An arginine on one of the target's helices stands out at this site, with the starting nanobody's CDR1, CDR2 and framework all gathered against it. The target is an SCP2 domain-containing protein from Acidimicrobiia. Every structure and binding effect described here is computed, not measured.

Target sequence: MTAARPPADMPVFPSDEWVDWLDAALSECRVDDSVGLVLEYHASDDDGSVFCWHVRIASGRVSAAVGRAGEAHGQPVLTLASDRDTAQAIAIEGESAQRAFAEGRLRFSGDPRLLLAARPAMEAIGAVLAGAD

Starting nanobody (VHH): EVQLVESGGGVVQPGGSLRLSCAASGFTFSDHEMYWYRQAAGIERELIASIDIYGRRHYVKSVKGRFTISRDNSENTMYLQMNSLRAEDTGLYYCATHFINEEKGELELHWGQGTLVTVSS

The two are predicted to dock like this:
């Protein structure tokens, strides 16, 4: 654990640099070993361009990388598609993905049971990000 | 078998208060994020408040500061305290939660029957 010093500034969301920052922030995150899945995020801009990254949850660890997950090598993938503002609210500001879906701001692709299975890991991720400010 | 039953609606003057209840049965209430929606005549249902399994609450801008969502997991009941009511709050109020439609493999909302709130001078 680090001594009392100011947290590093978060890069501009969305960006490759932000995803690298996220991955570093998650390096100390620990989750239940039984959880094995990938969350793939698609954030759309007004011009139709899409920024994509994914979060892999495996072996008690969480990591992040730019781009699509590709073949998950035996891990199921849940895709979360939204506009940029919704993606930011979920990824950074702690908004519930279920609530965003209930409002029609988020679409899922893949087995929605994965959202429920990912809930404890998403909570752990949110706690790490809330601490990093 | 899943049931959500809203109650507590009625007629109230502007500035008044009402407390809505949502009694839930047929599922493990404490495992579900719960929602309040409202529907004015001729308008689609809109989500106005949510409470997650940890008790964290969220509100849309039009009700924030006036409405309070809460839950009592021991009674399988969610509440909506509505203060400083306005004419624009008139409508049917529904509680809802997500279930997986096993046949389609889709996440869907299950709704109660609604309780009517009328704010009129």
């Amino acid at each position: 654990m680090t001594a009392a010093r100011p947290p590093a500034d978060m890069p501009v969301f969305p960006s490759d640099e932000w995803v690298d920052w996220l991955d570093a922030a998650l390096s100390e995150c620990r989750v239940d070993d039984s959880v094995g899945l990938v969350l793939e995020y698609h954030a759309s801009d007004d011009d139709g361009s899409v920024f994509c990254w994914h979060v892999r949850i495996a072996s008690g660890r969480v990591s992040a990388a730019v781009g699509r997950a590709g073949e998950a090598h035996g891990q199921p993938v849940l895709t979360l598609a939204s506009d940029r503002d919704t993606a930011q609210a979920i990824a950074i500001e702690g908004e519930s993905a279920q609530r965003a879906f209930a409002e029609g701001r988020l679409r899922f692709s893949g087995d929605p049971r994965l959202l429920l299975a990912a809930r404890p890991a998403m909570e752990a991720i949110g706690a790490v990000l809330a601490g990093a400010d | 078998e899943v049931q959500l039953v809203e109650s507590g609606g009625g007629v109230v003057q502007p500035g008044g208060s009402l407390r809505l209840s949502c009694a839930a049965s047929g599922f493990t209430f404490s495992d579900h994020e719960m929602y309040w929606y409202r529907q004015a005549a001729g308008i689609e249902r809109e989500l106005i408040a949510s409470i997650d399994i940890y008790g964290r609450r969220h509100y849309v801008k039009s009700v924030k500061g006036r409405f309070t969502i809460s839950r009592d997991n021991s009674e399988n009941t969610m509440y909506l305290q509505m203060n400083s009511l306005r004419a624009e709050d008139t409508g049917l109020y529904y509680c809802a939660t997500h279930f997986i439609n096993e046949e389609k493999g889709e996440l869907e909302l299950h709704w109660g029957q609604g309780t009517l709130v009328t704010v009129s001078s």

Numbering is sequential along each chain and follows no antibody scheme. Each design is compared with the baseline, the best design up to that point.

## Design 1: S50V

The binder's S50, in CDR2, rests against that arginine, target R99, and hydrogen-bonds to it. With S50V, the binder is predicted to hold the target far less firmly. No reliable pose emerges. Valine has no hydroxyl, and its branched side chain may crowd the arginine.

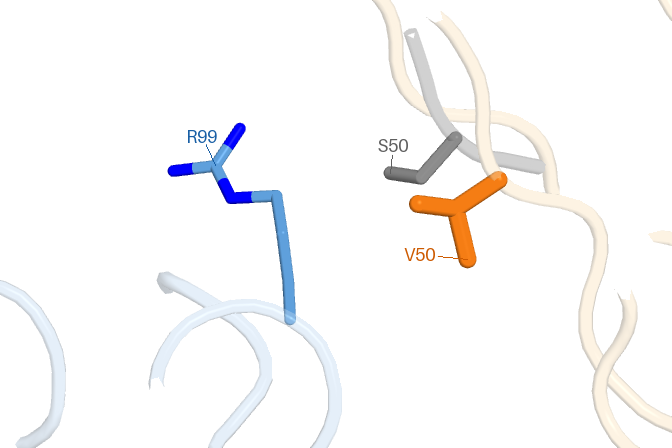
S50V beside target R99, with the old side chain gray, the new one orange and the target's residues blue. Dashes in these pictures mark polar contacts in a single prediction; the text goes by what most predictions agree on, which may be fewer bonds.

## Design 2: D31W

In CDR1, D31 hydrogen-bonds to target R119 through its backbone. Against the baseline, predicted binding of the D31W variant is far worse. Its placement on the target is uncertain. A backbone bond need not depend on the side chain, so that contact alone does not explain the loss.

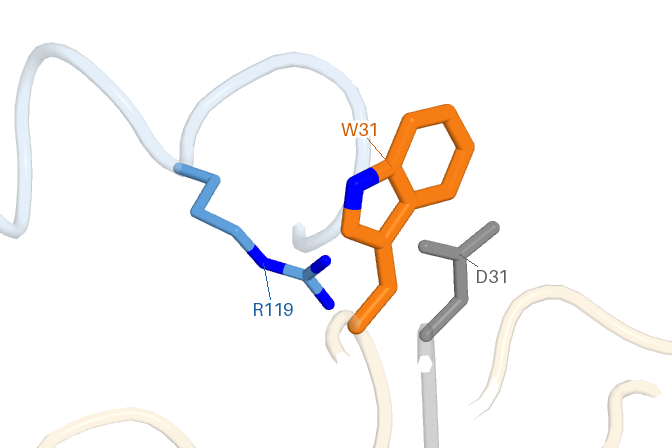
D31W and target R119.

## Design 3: L107V

L107, in CDR3, lies against target F101 and P112. For this binder, L107V is expected to hinder binding severely. The complex cannot be modelled with confidence, perhaps because the shorter valine fails to reach this nonpolar patch.

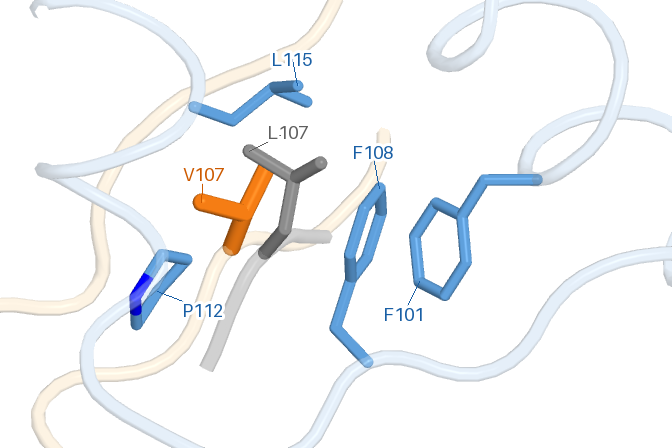
L107V laid onto the baseline's pose, with target F101, F108, P112 and L115.

## Design 4: H98L

The binder's H98, in CDR3, hydrogen-bonds to target Q98 and touches Q98, F101 and A102. With H98L, the modelled binder holds the target more firmly, and this becomes the baseline.

Leucine gives up the hydrogen bond and A102 but stays against Q98 and F101. Elsewhere, binder L47 trades target R99 for A102, binder Y54 hydrogen-bonds to target E123, and binder I100 reaches target L116. A nonpolar side chain probably suits the ring of F101 better, though those other shifts may contribute.

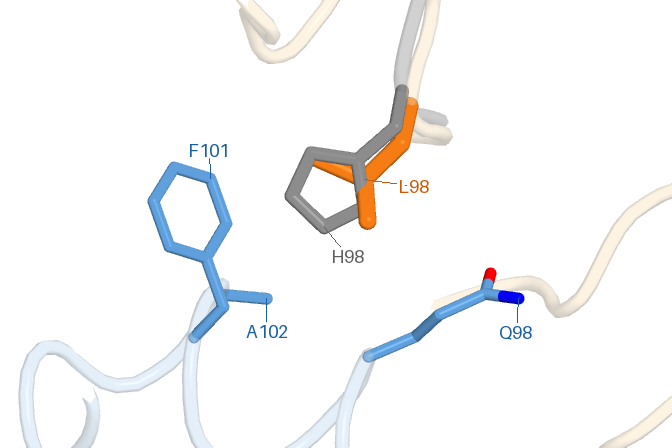
H98L with target Q98, F101 and A102.

## Design 5: I100L

I100, in CDR3, contacts target P112, R113 and L116. The I100L variant's computed binding is much worse than the baseline's. Leucine keeps only P112, and the salt bridge from binder E102 to target R113 disappears. Since these side chains are isomers, the position of the branch seems to matter.

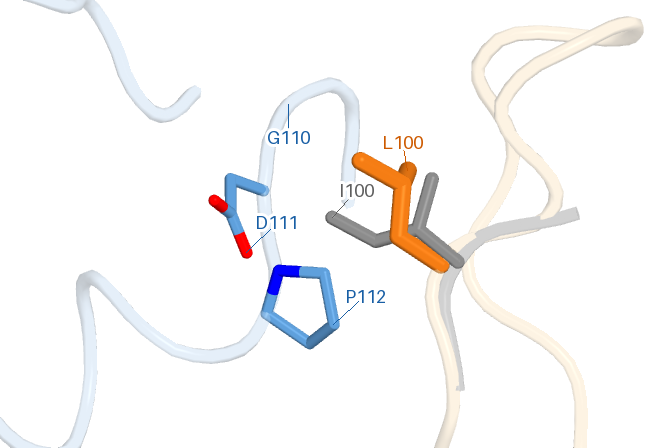
I100L near target G110, D111 and P112, with the old binder laid onto the new pose.

## Design 6: L107H

In this baseline, binder L107 sits against target F101 and F108. L107H is predicted to hinder binding greatly. The variant finds no convincing pose, and a polar imidazole is plausibly a poor partner for these phenylalanines.

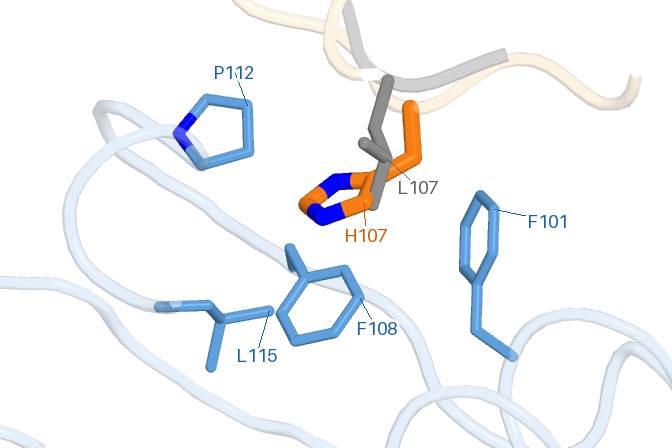
L107H with target F101, F108, P112 and L115.

## Design 7: Y35E

Y35, in CDR1, leans on target R99 and A102. With Y35E, the binder is expected to grip the target far more weakly. Its bound position is unresolved. Glutamate could in principle pair with R99, but charge apparently cannot substitute for the ring's broad surface.

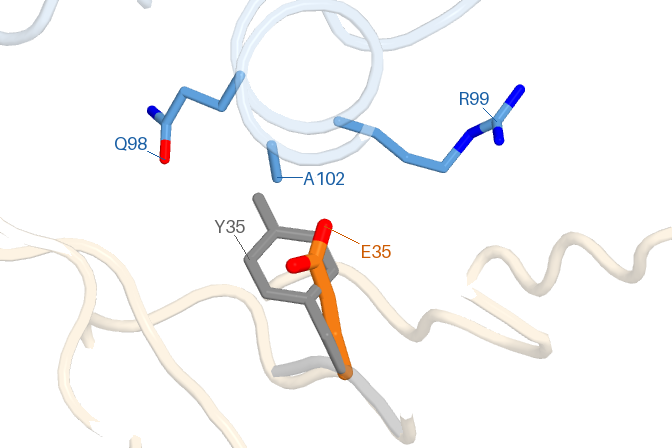
Y35E laid onto the baseline's pose, with target Q98, R99 and A102.

## Design 8: I100D

I100D puts a carboxylate where the binder's isoleucine meets target P112, R113 and L116. Compared with the baseline, predicted binding is far worse. No dependable pose results. Despite the nearby arginine, burying a charge against proline and leucine is probably costly.

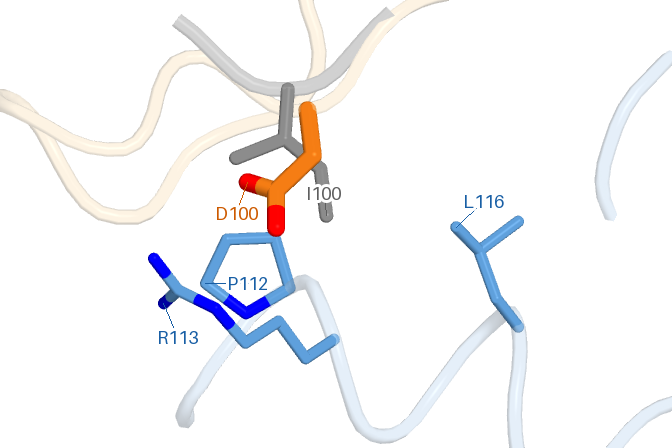
I100D laid onto the baseline's pose, with target P112, R113 and L116.

## Design 9: Y35Q

Y35Q exchanges the binder's ring on target R99 and A102 for a neutral amide. The replacement sharply hinders computed binding. The binder cannot be placed reliably, which suggests that the trouble with glutamate here goes beyond charge to the missing ring.

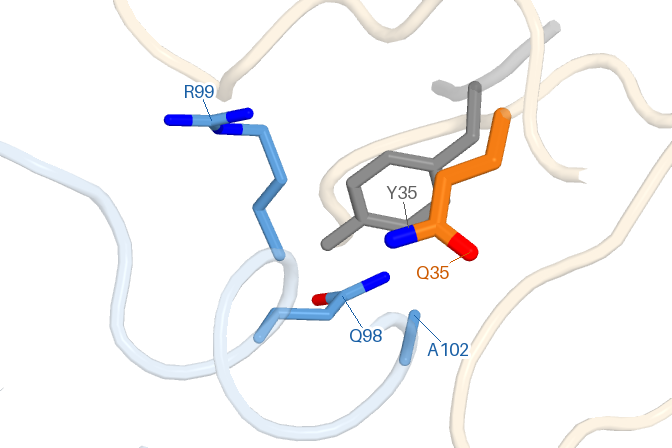
Y35Q with target Q98, R99 and A102.

## Design 10: S50E

Binder S50 touches target R99 in this baseline. With S50E, the binder is predicted to hold the target less firmly. Glutamate keeps the contact and adds a salt bridge to R99, while binder E33 gains target Q98 and binder L47 loses target A102. As with valine, extra bulk may be the problem, here outweighing a favorable charge pair.

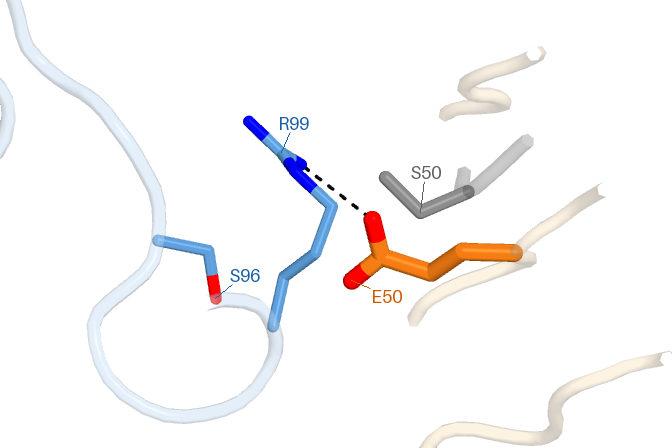
S50E with target S96 and R99.

## Design 11: G105L

G105, in CDR3, only grazes target P112. Set against the baseline, the G105L variant has better predicted binding, and the replacement is carried forward alongside H98L. Leucine merely brushes target G110, P112 and R113, and binder I100 loses target L116, so the contacts do not readily explain the gain.

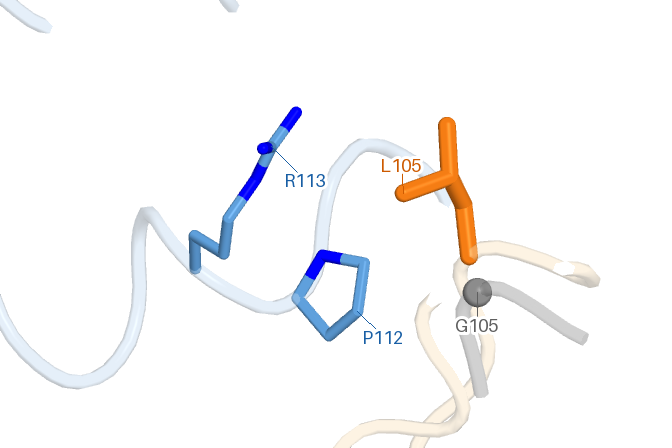
G105L with target P112 and R113.

## Design 12: E33S

E33, in CDR1, hydrogen-bonds to S96 in a target loop. For this binder, E33S is expected to hinder binding heavily. There is no trustworthy pose, and serine is probably too short to make the same bond.

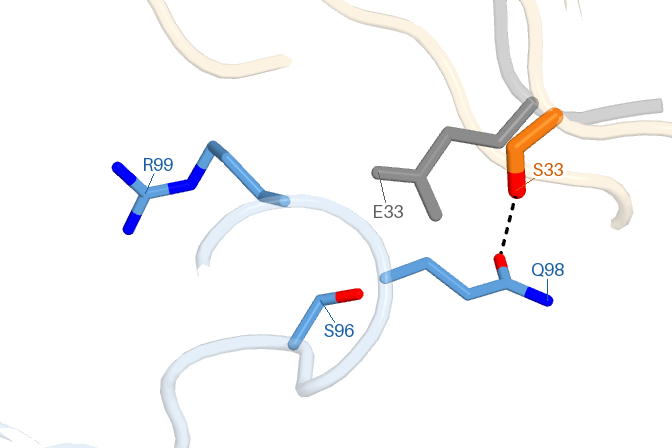
E33S with target S96, Q98 and R99.

## Design 13: L98H

L98H restores the original histidine where the binder's leucine meets target Q98 and F101. With it, the modelled binder holds the target less firmly, so leucine stays. Histidine touches both residues and A102 but lacks its earlier hydrogen bond. This again suggests a preference for a nonpolar side chain.

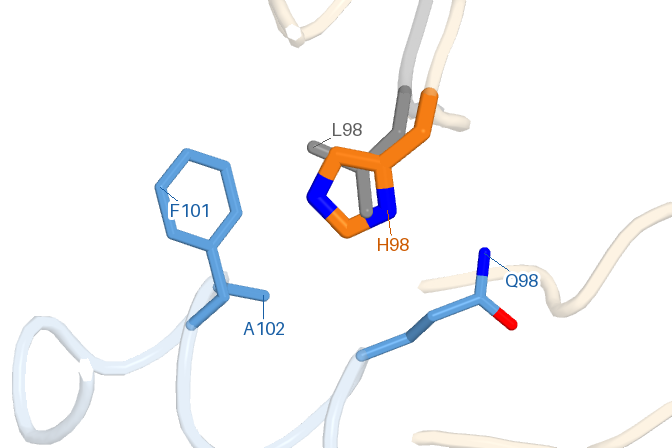
L98H with target Q98, F101 and A102.

## Design 14: L107W

Binder L107 still rests on target F101 and F108. The L107W variant's computed binding is better than the baseline's, and the replacement joins H98L and G105L.

Tryptophan keeps both phenylalanines and extends to target P112, L115 and L116. At target E123, a salt bridge from binder R56 appears as the hydrogen bond from binder Y54 goes. The large indole likely fills a hydrophobic patch that leucine only partly covers, consistent with the losses for small valine and polar histidine.

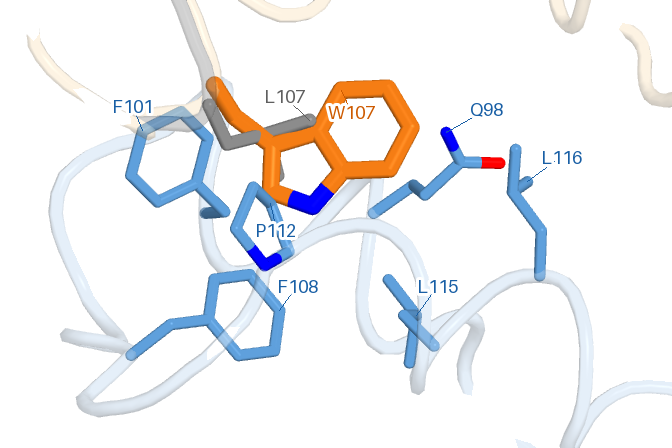
L107W with target Q98, F101, F108, P112, L115 and L116.

## Design 15: Y35H

Y35H places a smaller, more polar ring where the binder's tyrosine meets target R99 and A102. It is predicted to hinder binding strongly. Histidine only skims target Q98, R99 and A102. Binder S50 loses its hydrogen bond to R99 and L47 loses A102, although E33 gains target Q98 and Y54 bonds to target E123. Aromaticity alone seems insufficient here.

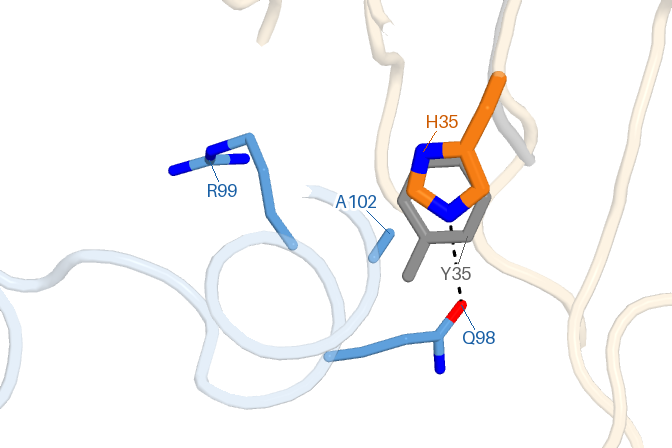
Y35H with target Q98, R99 and A102.

## Design 16: E33L

E33L makes the binder's hydrogen-bond partner for target S96 nonpolar. With it, the expected hold on the target is far weaker. The pose is left in doubt. Leucine retains more bulk than serine, so the two results together point to a need for glutamate's polar tip at its full reach.

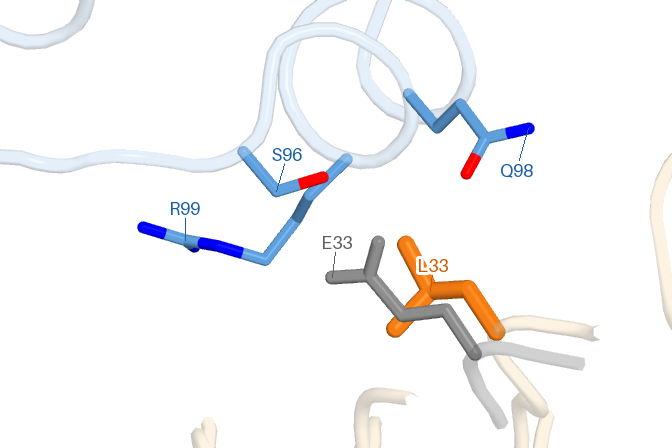
E33L with target S96, Q98 and R99.

## Design 17: Y35F

Y35F removes just the hydroxyl from the binder's ring on target R99 and A102. The variant's predicted binding is about equal to that of the baseline, which keeps tyrosine. Phenylalanine makes the same contacts, suggesting that the six-membered ring does the work.

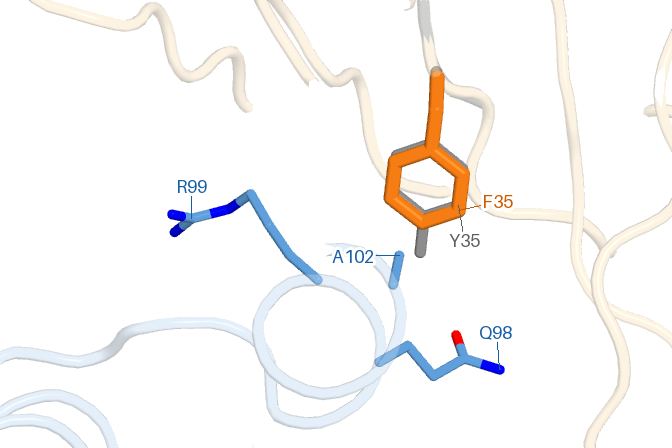
Y35F with target Q98, R99 and A102.

## Design 18: E106R

E106, in CDR3, makes only glancing contact with target P112. For this binder, E106R hinders modelled binding. Arginine touches P112 just as lightly, and binder I53 loses target R119. The local contacts offer no explanation, though added positive charge may be unwelcome near an arginine-rich site.

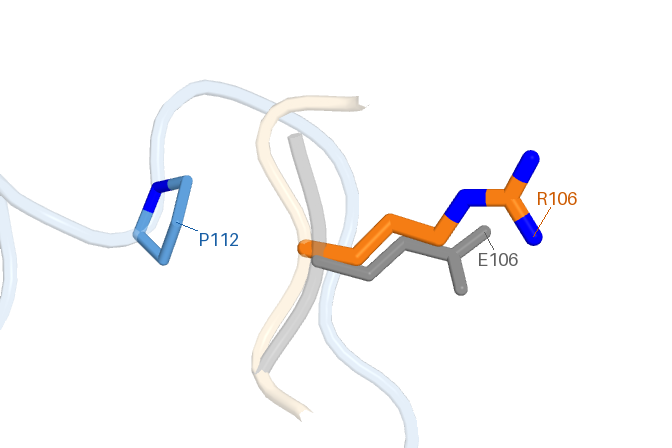
E106R and target P112.

## The resulting binder

The best design overall is design 14, which carries H98L, G105L and L107W. Its predicted binding is far better than the starting nanobody's, and its interface is modelled with confidence.

Final sequence: EVQLVESGGGVVQPGGSLRLSCAASGFTFSDHEMYWYRQAAGIERELIASIDIYGRRHYVKSVKGRFTISRDNSENTMYLQMNSLRAEDTGLYYCATLFINEEKLEWELHWGQGTLVTVSS

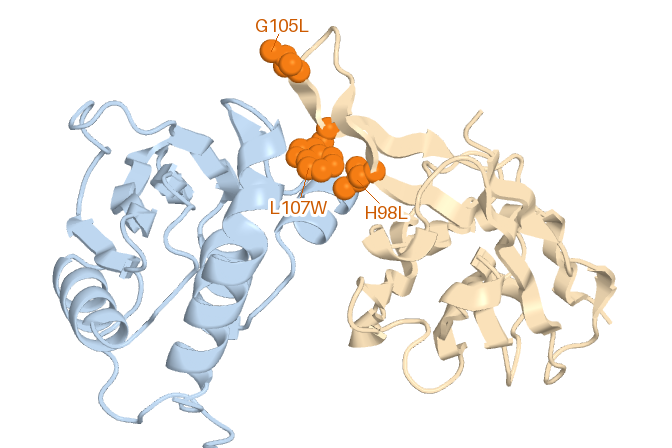
The whole final complex, with the target pale blue, the binder pale orange and the side chains that differ from the start as orange spheres.

## What this target wants

The predictions favor nonpolar CDR3 side chains around target F101 and P112. That means leucine at binder position 98, isoleucine at 100, and tryptophan at 107, where it also covers target F108, L115 and L116. Leucine is favored over glycine at 105, for unclear reasons.

Around target R99, they favor tyrosine or phenylalanine at binder position 35, a small serine at 50, and glutamate at 33 to reach target S96. The final model also has hydrogen bonds from binder Y37 to the target's A102 backbone and from binder H58 to target R99, plus salt bridges from binder R56 and E102 to target E123 and R113, respectively. No replacement tests those positions.

The predictions argue against smaller or more polar side chains at binder positions 35 and 107, leucine or aspartate at 100, serine or leucine at 33, tryptophan at 31 and arginine at 106. They also discourage adding an acid simply because a target arginine is close: at 35, 50 and 100, the existing neutral side chain is preferred.